# Designing a minibinder for a gamma-glutamylcyclotransferase family protein

The surface covered by this binder is a patch of strands and adjoining loops on a gamma-glutamylcyclotransferase family protein from Gammaproteobacteria. The 69-residue minibinder meets it with two helices and the loop between them.

Target, possibly one domain of the protein: MSDRVFVYGTLRRGEVNHHLMSGAEYCGEHVTLPRYRMIHLGAYPGVVEGGNTAIVGEIYRVNGQQFTQLDRLEDYPRLYNRKLIPTPWGSAWIYTYRGVRNGRPVIPGGDWLGQQRPGPFSLY

Starting binder: EITITVEKKKGLYRFRVDGHTVDVTEEYAKYLLEVIKEVLKDKYKISDSQITYYLIRQFKLIKKNQEEQ

Predicted complex (target, then binder):
Amino acid sequence: MSDRVFVYGTLRRGEVNHHLMSGAEYCGEHVTLPRYRMIHLGAYPGVVEGGNTAIVGEIYRVNGQQFTQLDRLEDYPRLYNRKLIPTPWGSAWIYTYRGVRNGRPVIPGGDWLGQQRPGPFSLY
Amino acid sequence: EITITVEKKKGLYRFRVDGHTVDVTEEYAKYLLEVIKEVLKDKYKISDSQITYYLIRQFKLIKKNQEEQ
């Protein structure tokens, strides 16, 4: 089992839950293949498969205790599932949202921290 | 049309797209070639410009990570 996780929301540096990554080895920033969609769930984002968006996030190496804490935070496997994605550091887990998506705003840039900036589709 | 070039230099590989470059090790080059192969499979649903933008984002992130090492 891989011990790398790709975090794209509240676990990122500067975000409300980042303290849960304390002691984990930071590997670097990563952007996924453009095969997802990021949705705004209020206090946190969710990533779903099947869109055309690359997701921006961070890769950490976690131990078993931290991995268990992350599964608990994400209410895995009920609210979020997880799957392996390739990264320059090897395979990493991404949590994929399983909940209700009706009426939820899309974050078109795939970047939770960058959602206030103009997207790549600026008119000028 | 998307033009991606790779130049092998002693110990490093230079990738180029739309005037943007990144220099990487052989192991990273193997990873980046797989990314390029995979994203090109999406050309039936995303434009050449979107693929180019994605690759430029990849290059910028690689450079940022290299600076933080």
């Amino acid at each position: 089992m891989s011990d790398r996780v790709f975090v794209y929301g509240t676990l990122r540096r500067g975000e409300v839950n980042h303290h849960l990554m304390s002691g984990a080895e930071y590997c670097g920033e990563h952007v996924t293949l453009p095969r997802y969609r990021m949705i705004h769930l209020g206090a946190y984002p969710g990533v779903v498969e099947g869109g055309n968006t690359a997701i921006v996030g961070e890769i950490y190496r976690v131990n078993g205790q931290q991995f268990t804490q992350l599964d608990r935070l994400e209410d895995y496997p009920r609210l979020y599932n997880r799957k392996l994605i390739p990264t320059p550091w090897g395979s990493a887990w991404i949590y994929t949202y399983r909940g209700v998506r009706n009426g939820r705003p899309v974050i078109p840039g795939g970047d939770w921290l960058g959602q206030q900036r103009p997207g790549p589709f600026s008119l000028y | 049309e998307i033009t991606i070039t790779v130049e092998k230099k002693k110990g490093l590989y230079r990738f180029r797209v739309d005037g943007h470059t990144v220099d990487v090790t052989e192991e990273y080059a193997k990873y980046l070639l797989e990314v390029i192969k995979e994203v090109l499979k999406d050309k039936y649903k995303i434009s050449d410009s979107q693929i180019t933008y994605y690759l430029i984002r990849q290059f910028k992130l690689i450079k940022k990570n290299q600076e933080e090492q």

All structures and binding effects here are computed, and none is measured. Each design makes one substitution in the incumbent, the best binder so far, and is compared with it.

## The second helix

What does Y54N, in the binder's second helix, do to binding?

Prediction: The design is far less likely to bind. Binder Tyr54 lies against target Thr32, Leu33, Pro34 and Ala54 and hydrogen-bonds to the Thr32 backbone. With asparagine, the model finds no reliable placement for the binder, which suggests that the large ring anchors it.

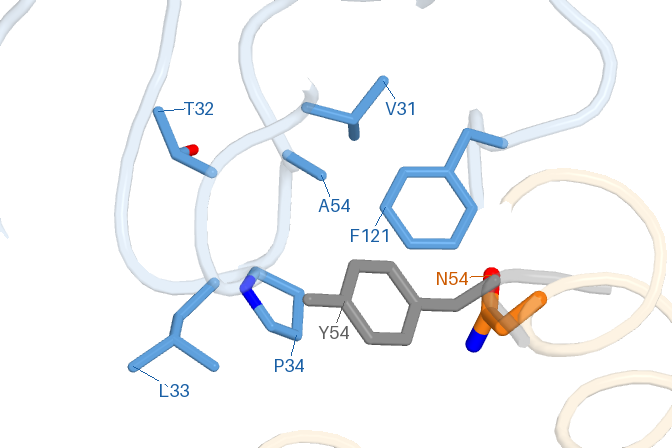
Y54N near target Thr32, Leu33 and Pro34, with the old side chain gray, the new one orange and target residues blue. Throughout, dashed lines are the polar contacts of just the one model drawn; the discussion ignores those that don't recur across predictions.

How does K64H, late in the same helix, fare?

Prediction: The odds of binding hardly move, and the incumbent stays. Histidine still touches target Glu29 but loses the lysine's salt bridge to it. Binder Glu68 moves away from Glu29's like charge and hydrogen-bonds to target Tyr26, which may compensate.

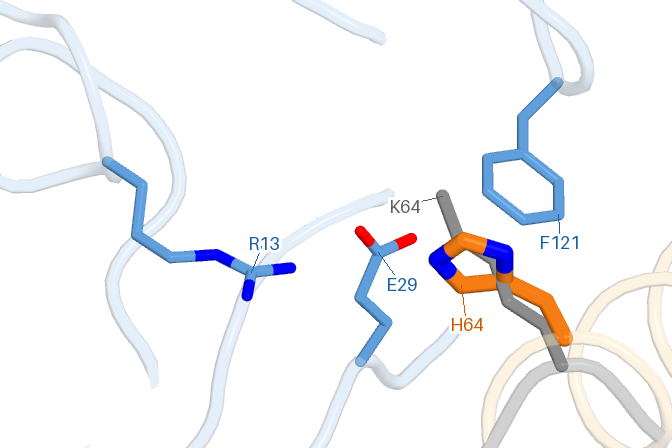
K64H near target Glu29.

What follows from reversing a charge with R57E?

Prediction: Binding becomes less likely. Binder Arg57 donates a hydrogen bond to the backbone of target Gly109, whereas glutamate rests against target Pro120. The lost bond, shorter reach or opposite charge could each contribute.

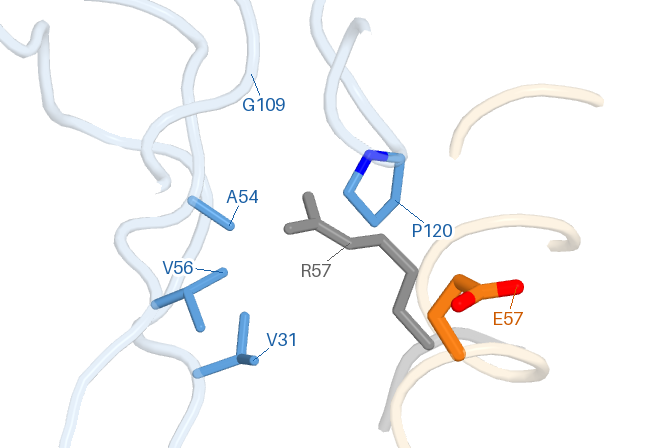
R57E near target Gly109 and Pro120.

What happens when Y54F removes a hydroxyl group?

Prediction: This design is less likely to bind. Phenylalanine keeps contact with target Leu33, Pro34 and Ala54 but cannot hydrogen-bond to the Thr32 backbone, and binder Arg57 loses its bond to target Gly109. Taken with Y54N, this suggests that both ring and hydroxyl contribute.

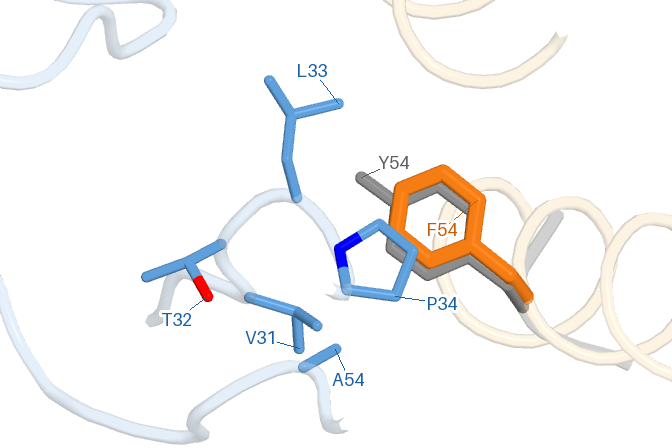
Y54F near target Thr32, Leu33 and Pro34.

What is the effect of Q50I, early in the second helix?

Prediction: The model makes binding less likely. Neither side chain touches the target consistently, while binder Tyr53 gains contacts with target Phe121 and Ser122. These changes do not explain the decline.

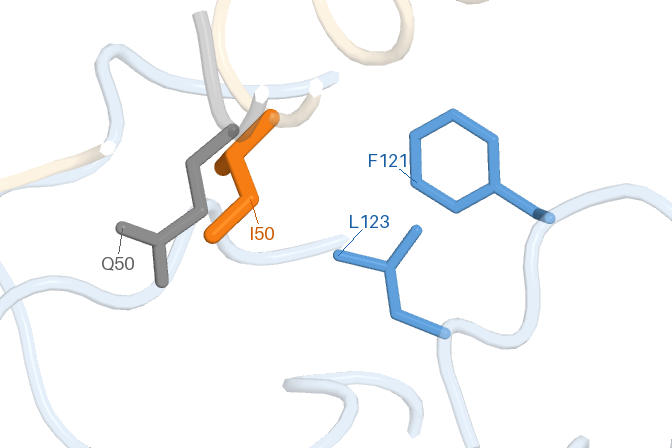
Q50I near target Phe121 and Leu123.

How does Y53D, a turn further along, compare?

Prediction: It is about as likely to bind, and the incumbent stays. Neither tyrosine nor aspartate makes a lasting target contact, which may be why so different a side chain is tolerated.

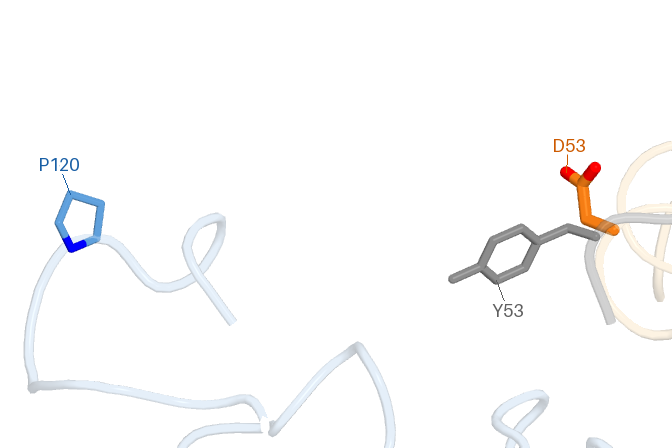
Y53D near target Pro120.

## The first helix and the connecting loop

What comes of Y28V, in the binder's first helix?

Prediction: The design is more likely to bind and becomes the incumbent. Valine touches target Pro88, as tyrosine does. Binder Tyr31 gains contact with target His30, and binder Glu34 with target Pro86. Meanwhile, binder Arg57 loses its bond to target Gly109, and binder Lys64 and Asn65 stop packing against target Glu29. The smaller side chain may let the first helix settle more closely.

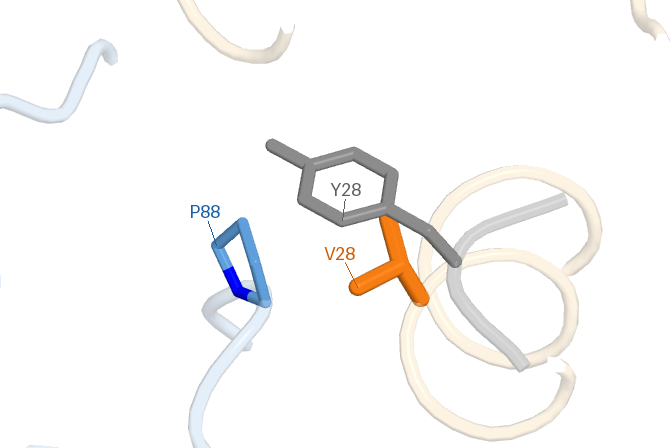
Y28V near target Pro88.

What does I46F do in the connecting loop?

Prediction: Binding is more likely, and the substitution joins Y28V in the incumbent. Isoleucine touches only target Asn52, while phenylalanine reaches target Pro34 as well. Aromatic rings pack well against proline, a plausible source of the gain.

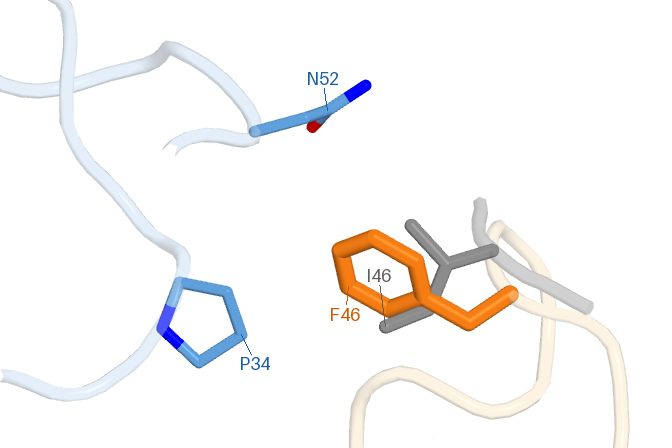
I46F near target Pro34 and Asn52.

How does the first helix respond to V39I?

Prediction: The model rates this design more likely to bind, so it too is carried forward. Valine touches target Pro34, and isoleucine, one carbon larger, adds target Leu33. Binder Lys45 also comes to rest against target Asn52. The extra carbon probably fills a small nonpolar gap.

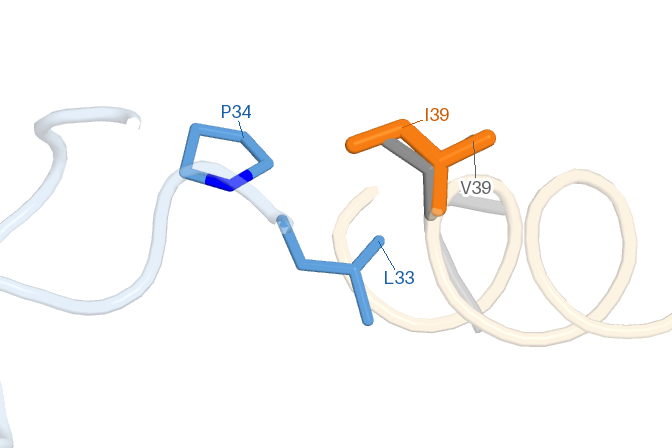
V39I near target Leu33 and Pro34.

## Along both helices

What does Q58V change in the second helix?

Prediction: The likelihood of binding is much the same, and the incumbent stands. Binder Gln58 hydrogen-bonds to the backbone of target Val31, which valine only grazes. That bond appears dispensable, so not all backbone hydrogen bonds carry equal weight.

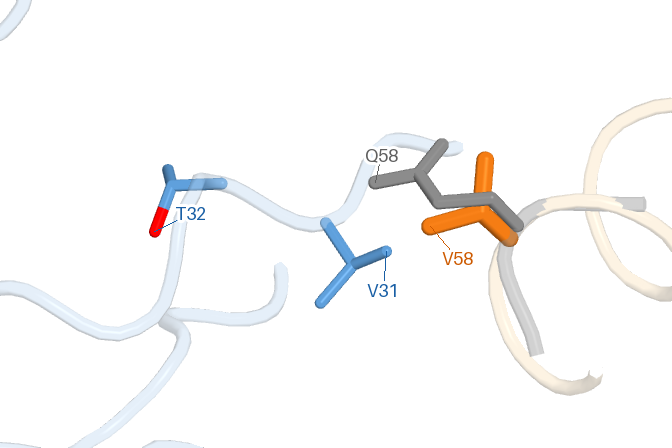
Q58V near target Val31 and Thr32.

What happens with E38Y, in the first helix?

Prediction: Binding is far less likely. Binder Glu38 touches target Leu33 and holds target Arg35 through a salt bridge and a backbone hydrogen bond. Tyrosine lies against Leu33, Pro34 and Arg35 but makes neither polar link, and binder Asp42 loses its own bridge to Arg35. Added packing seems a poor replacement for charge pairing here.

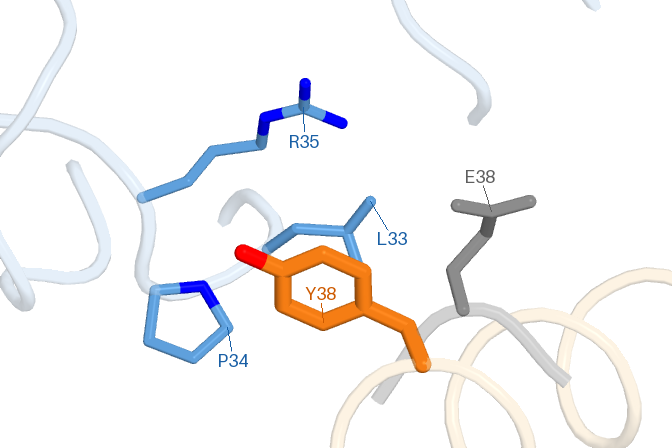
E38Y near target Leu33, Pro34 and Arg35.

How does E27D, which shortens an acidic side chain, fare?

Prediction: The design is far less likely to bind. Both residues merely brush target Pro88, so local contacts offer no explanation. Further along, binder Glu38 and Asp42 each lose a link to target Arg35, and binder Ile39 leaves target Pro34. Aspartate favors helices less than glutamate does and may disturb this one.

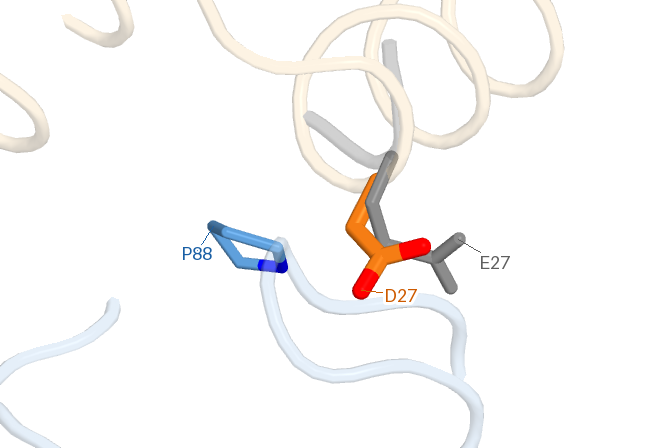
E27D near target Pro88.

What results from N65E, near the end of the second helix?

Prediction: This binder is far less likely to bind. Binder Asn65 nestles against target Gly28 and Trp89 and hydrogen-bonds to the backbone of target Glu29. With glutamate, no dependable binding arrangement emerges. It is longer, lacks the amide donor and would bring negative charge near Glu29, any of which might be responsible.

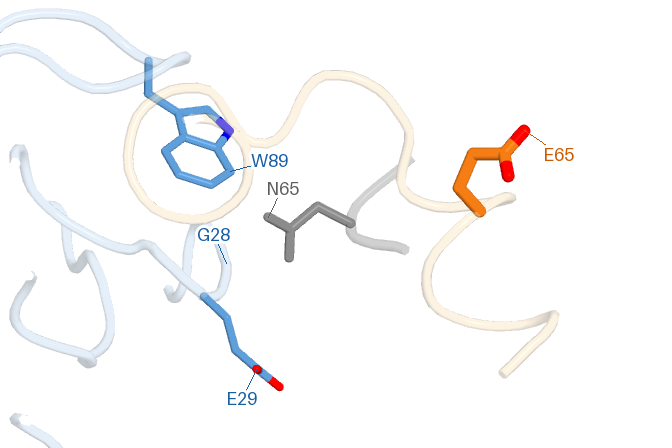
N65E, laid onto the earlier design's pose, near target Gly28, Glu29 and Trp89.

What if R57K exchanges one positive side chain for another?

Prediction: The model finds binding less likely. In this incumbent, binder Arg57 only skims target Val31, Ala54 and Val56, and lysine makes no persistent contact. Binder Tyr54 also loses a hydrogen bond to the target Leu33 backbone, among other shifts. Since glutamate and lysine both fall short, arginine's shape may matter beyond its charge.

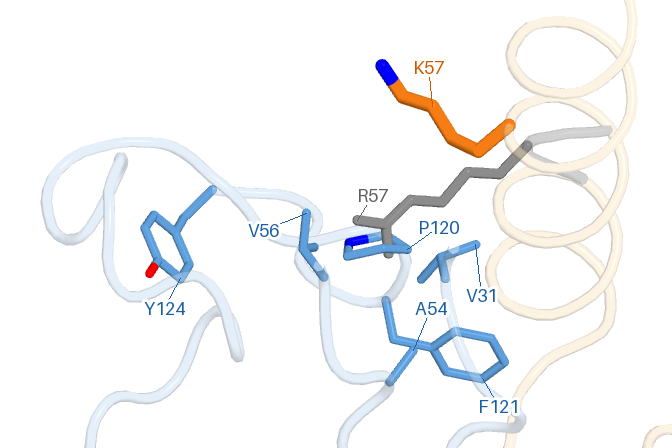
R57K near target Val31, Ala54 and Val56.

How does Y53D behave in the current incumbent?

Prediction: Binding is about equally likely, and the substitution is not kept. Binder Tyr53 now lies against target Tyr124. Aspartate gives up that contact, and binder Ile39 slips off target Leu33, with little apparent cost.

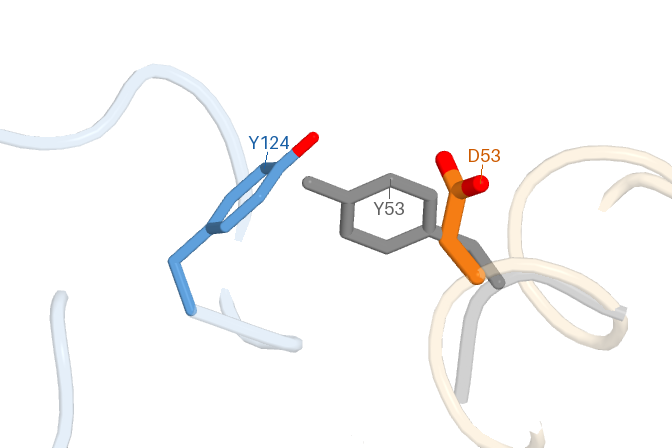
Y53D near target Tyr124.

What does I39W do in the first helix?

Prediction: It leaves the design far less likely to bind. Isoleucine touches target Leu33 and Pro34, but tryptophan keeps only Pro34, and binder Lys45 loses its packing against target Asn52. The site seems to have room for a little more than valine, but not for a double ring.

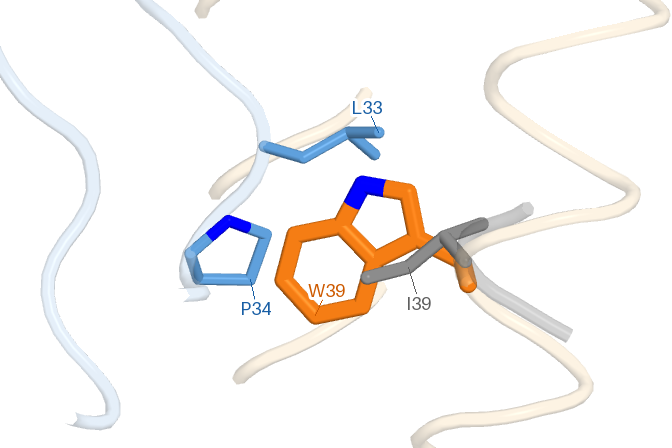
I39W near target Leu33 and Pro34.

## The loop beside target Asn52

What is the outcome of F46S, in the binder's loop?

Prediction: Binding becomes less likely. Serine keeps neither of phenylalanine's contacts, with target Pro34 and Asn52, and binder Glu38 and Asp42 both lose their salt bridges to target Arg35. As with I46F, the result suggests that a large nonpolar side chain helps seat this region.

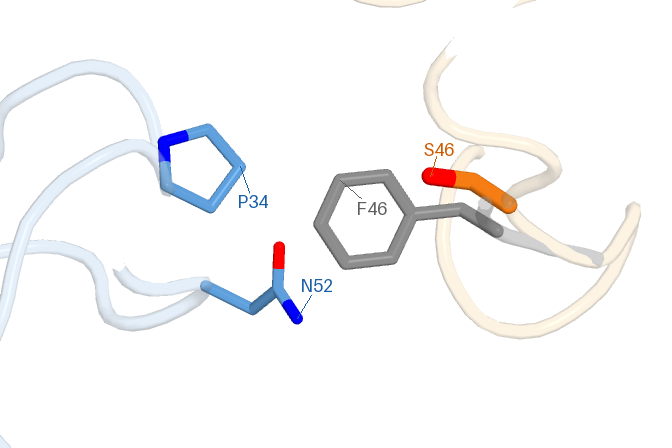
F46S near target Pro34 and Asn52.

How does the neighboring substitution K45N compare?

Prediction: The design is far less likely to bind. Binder Lys45 lies along target Asn52 and hydrogen-bonds to it, while the shorter asparagine has no stable contact. Binder Phe46, Gln50 and Tyr54 pick up target Phe121, and binder Glu38 and Asp42 each lose a link to target Arg35. Lysine's reach may help hold the loop in place.

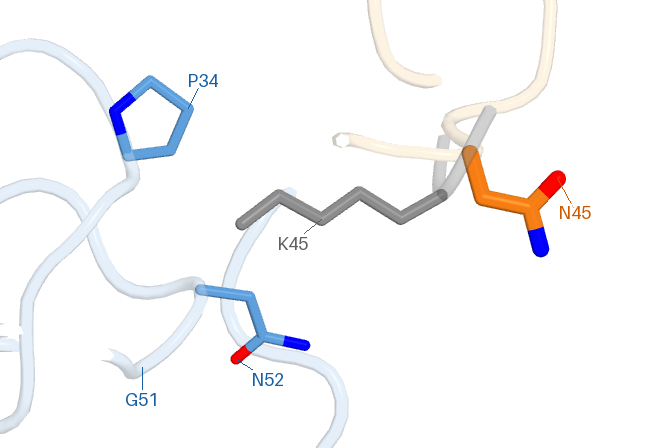
K45N near target Pro34, Gly51 and Asn52.

## The whole interface

The best design carries Y28V, I46F and V39I. By the model, it is far more likely to bind than the starting binder, and its interface is predicted with confidence.

Final binder: EITITVEKKKGLYRFRVDGHTVDVTEEVAKYLLEVIKEILKDKYKFSDSQITYYLIRQFKLIKKNQEEQ

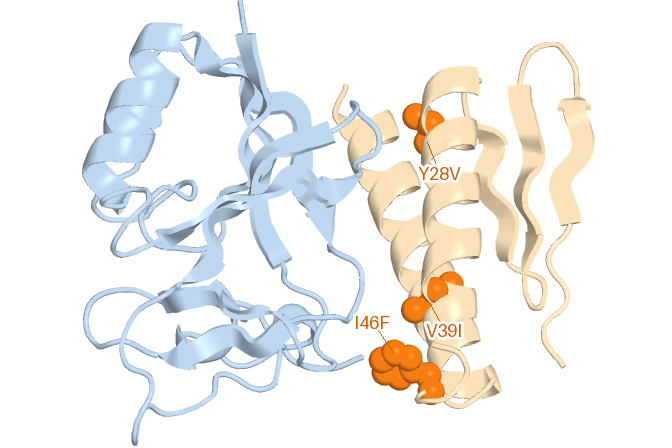
The final complex, with the target pale blue, the binder pale orange and the side chains that differ from the start shown as orange spheres.

The predictions favor a well-fitted cover over target Leu33 and Pro34: tyrosine at binder position 54, bonded to the target backbone, isoleucine at 39 and phenylalanine at 46. Beside target Pro88, they prefer valine to tyrosine at binder position 28.

Around these, the favored polar partners are binder Glu38 for target Arg35, binder Lys45 for target Asn52 and binder Asn65 for the target Glu29 backbone. Binder Asp42 also pairs with Arg35, and that bridge disappears in several poorer designs, though no substitution tests it directly.

Binder positions 53, 58 and 64 tolerate the replacements tried. The predictions argue against bulky rings at 38 or 39, short polar side chains at 45, 46 or 54, and an acid at 65. They also favor keeping binder Glu27, Gln50 and Arg57, even though these make little direct contact with the target.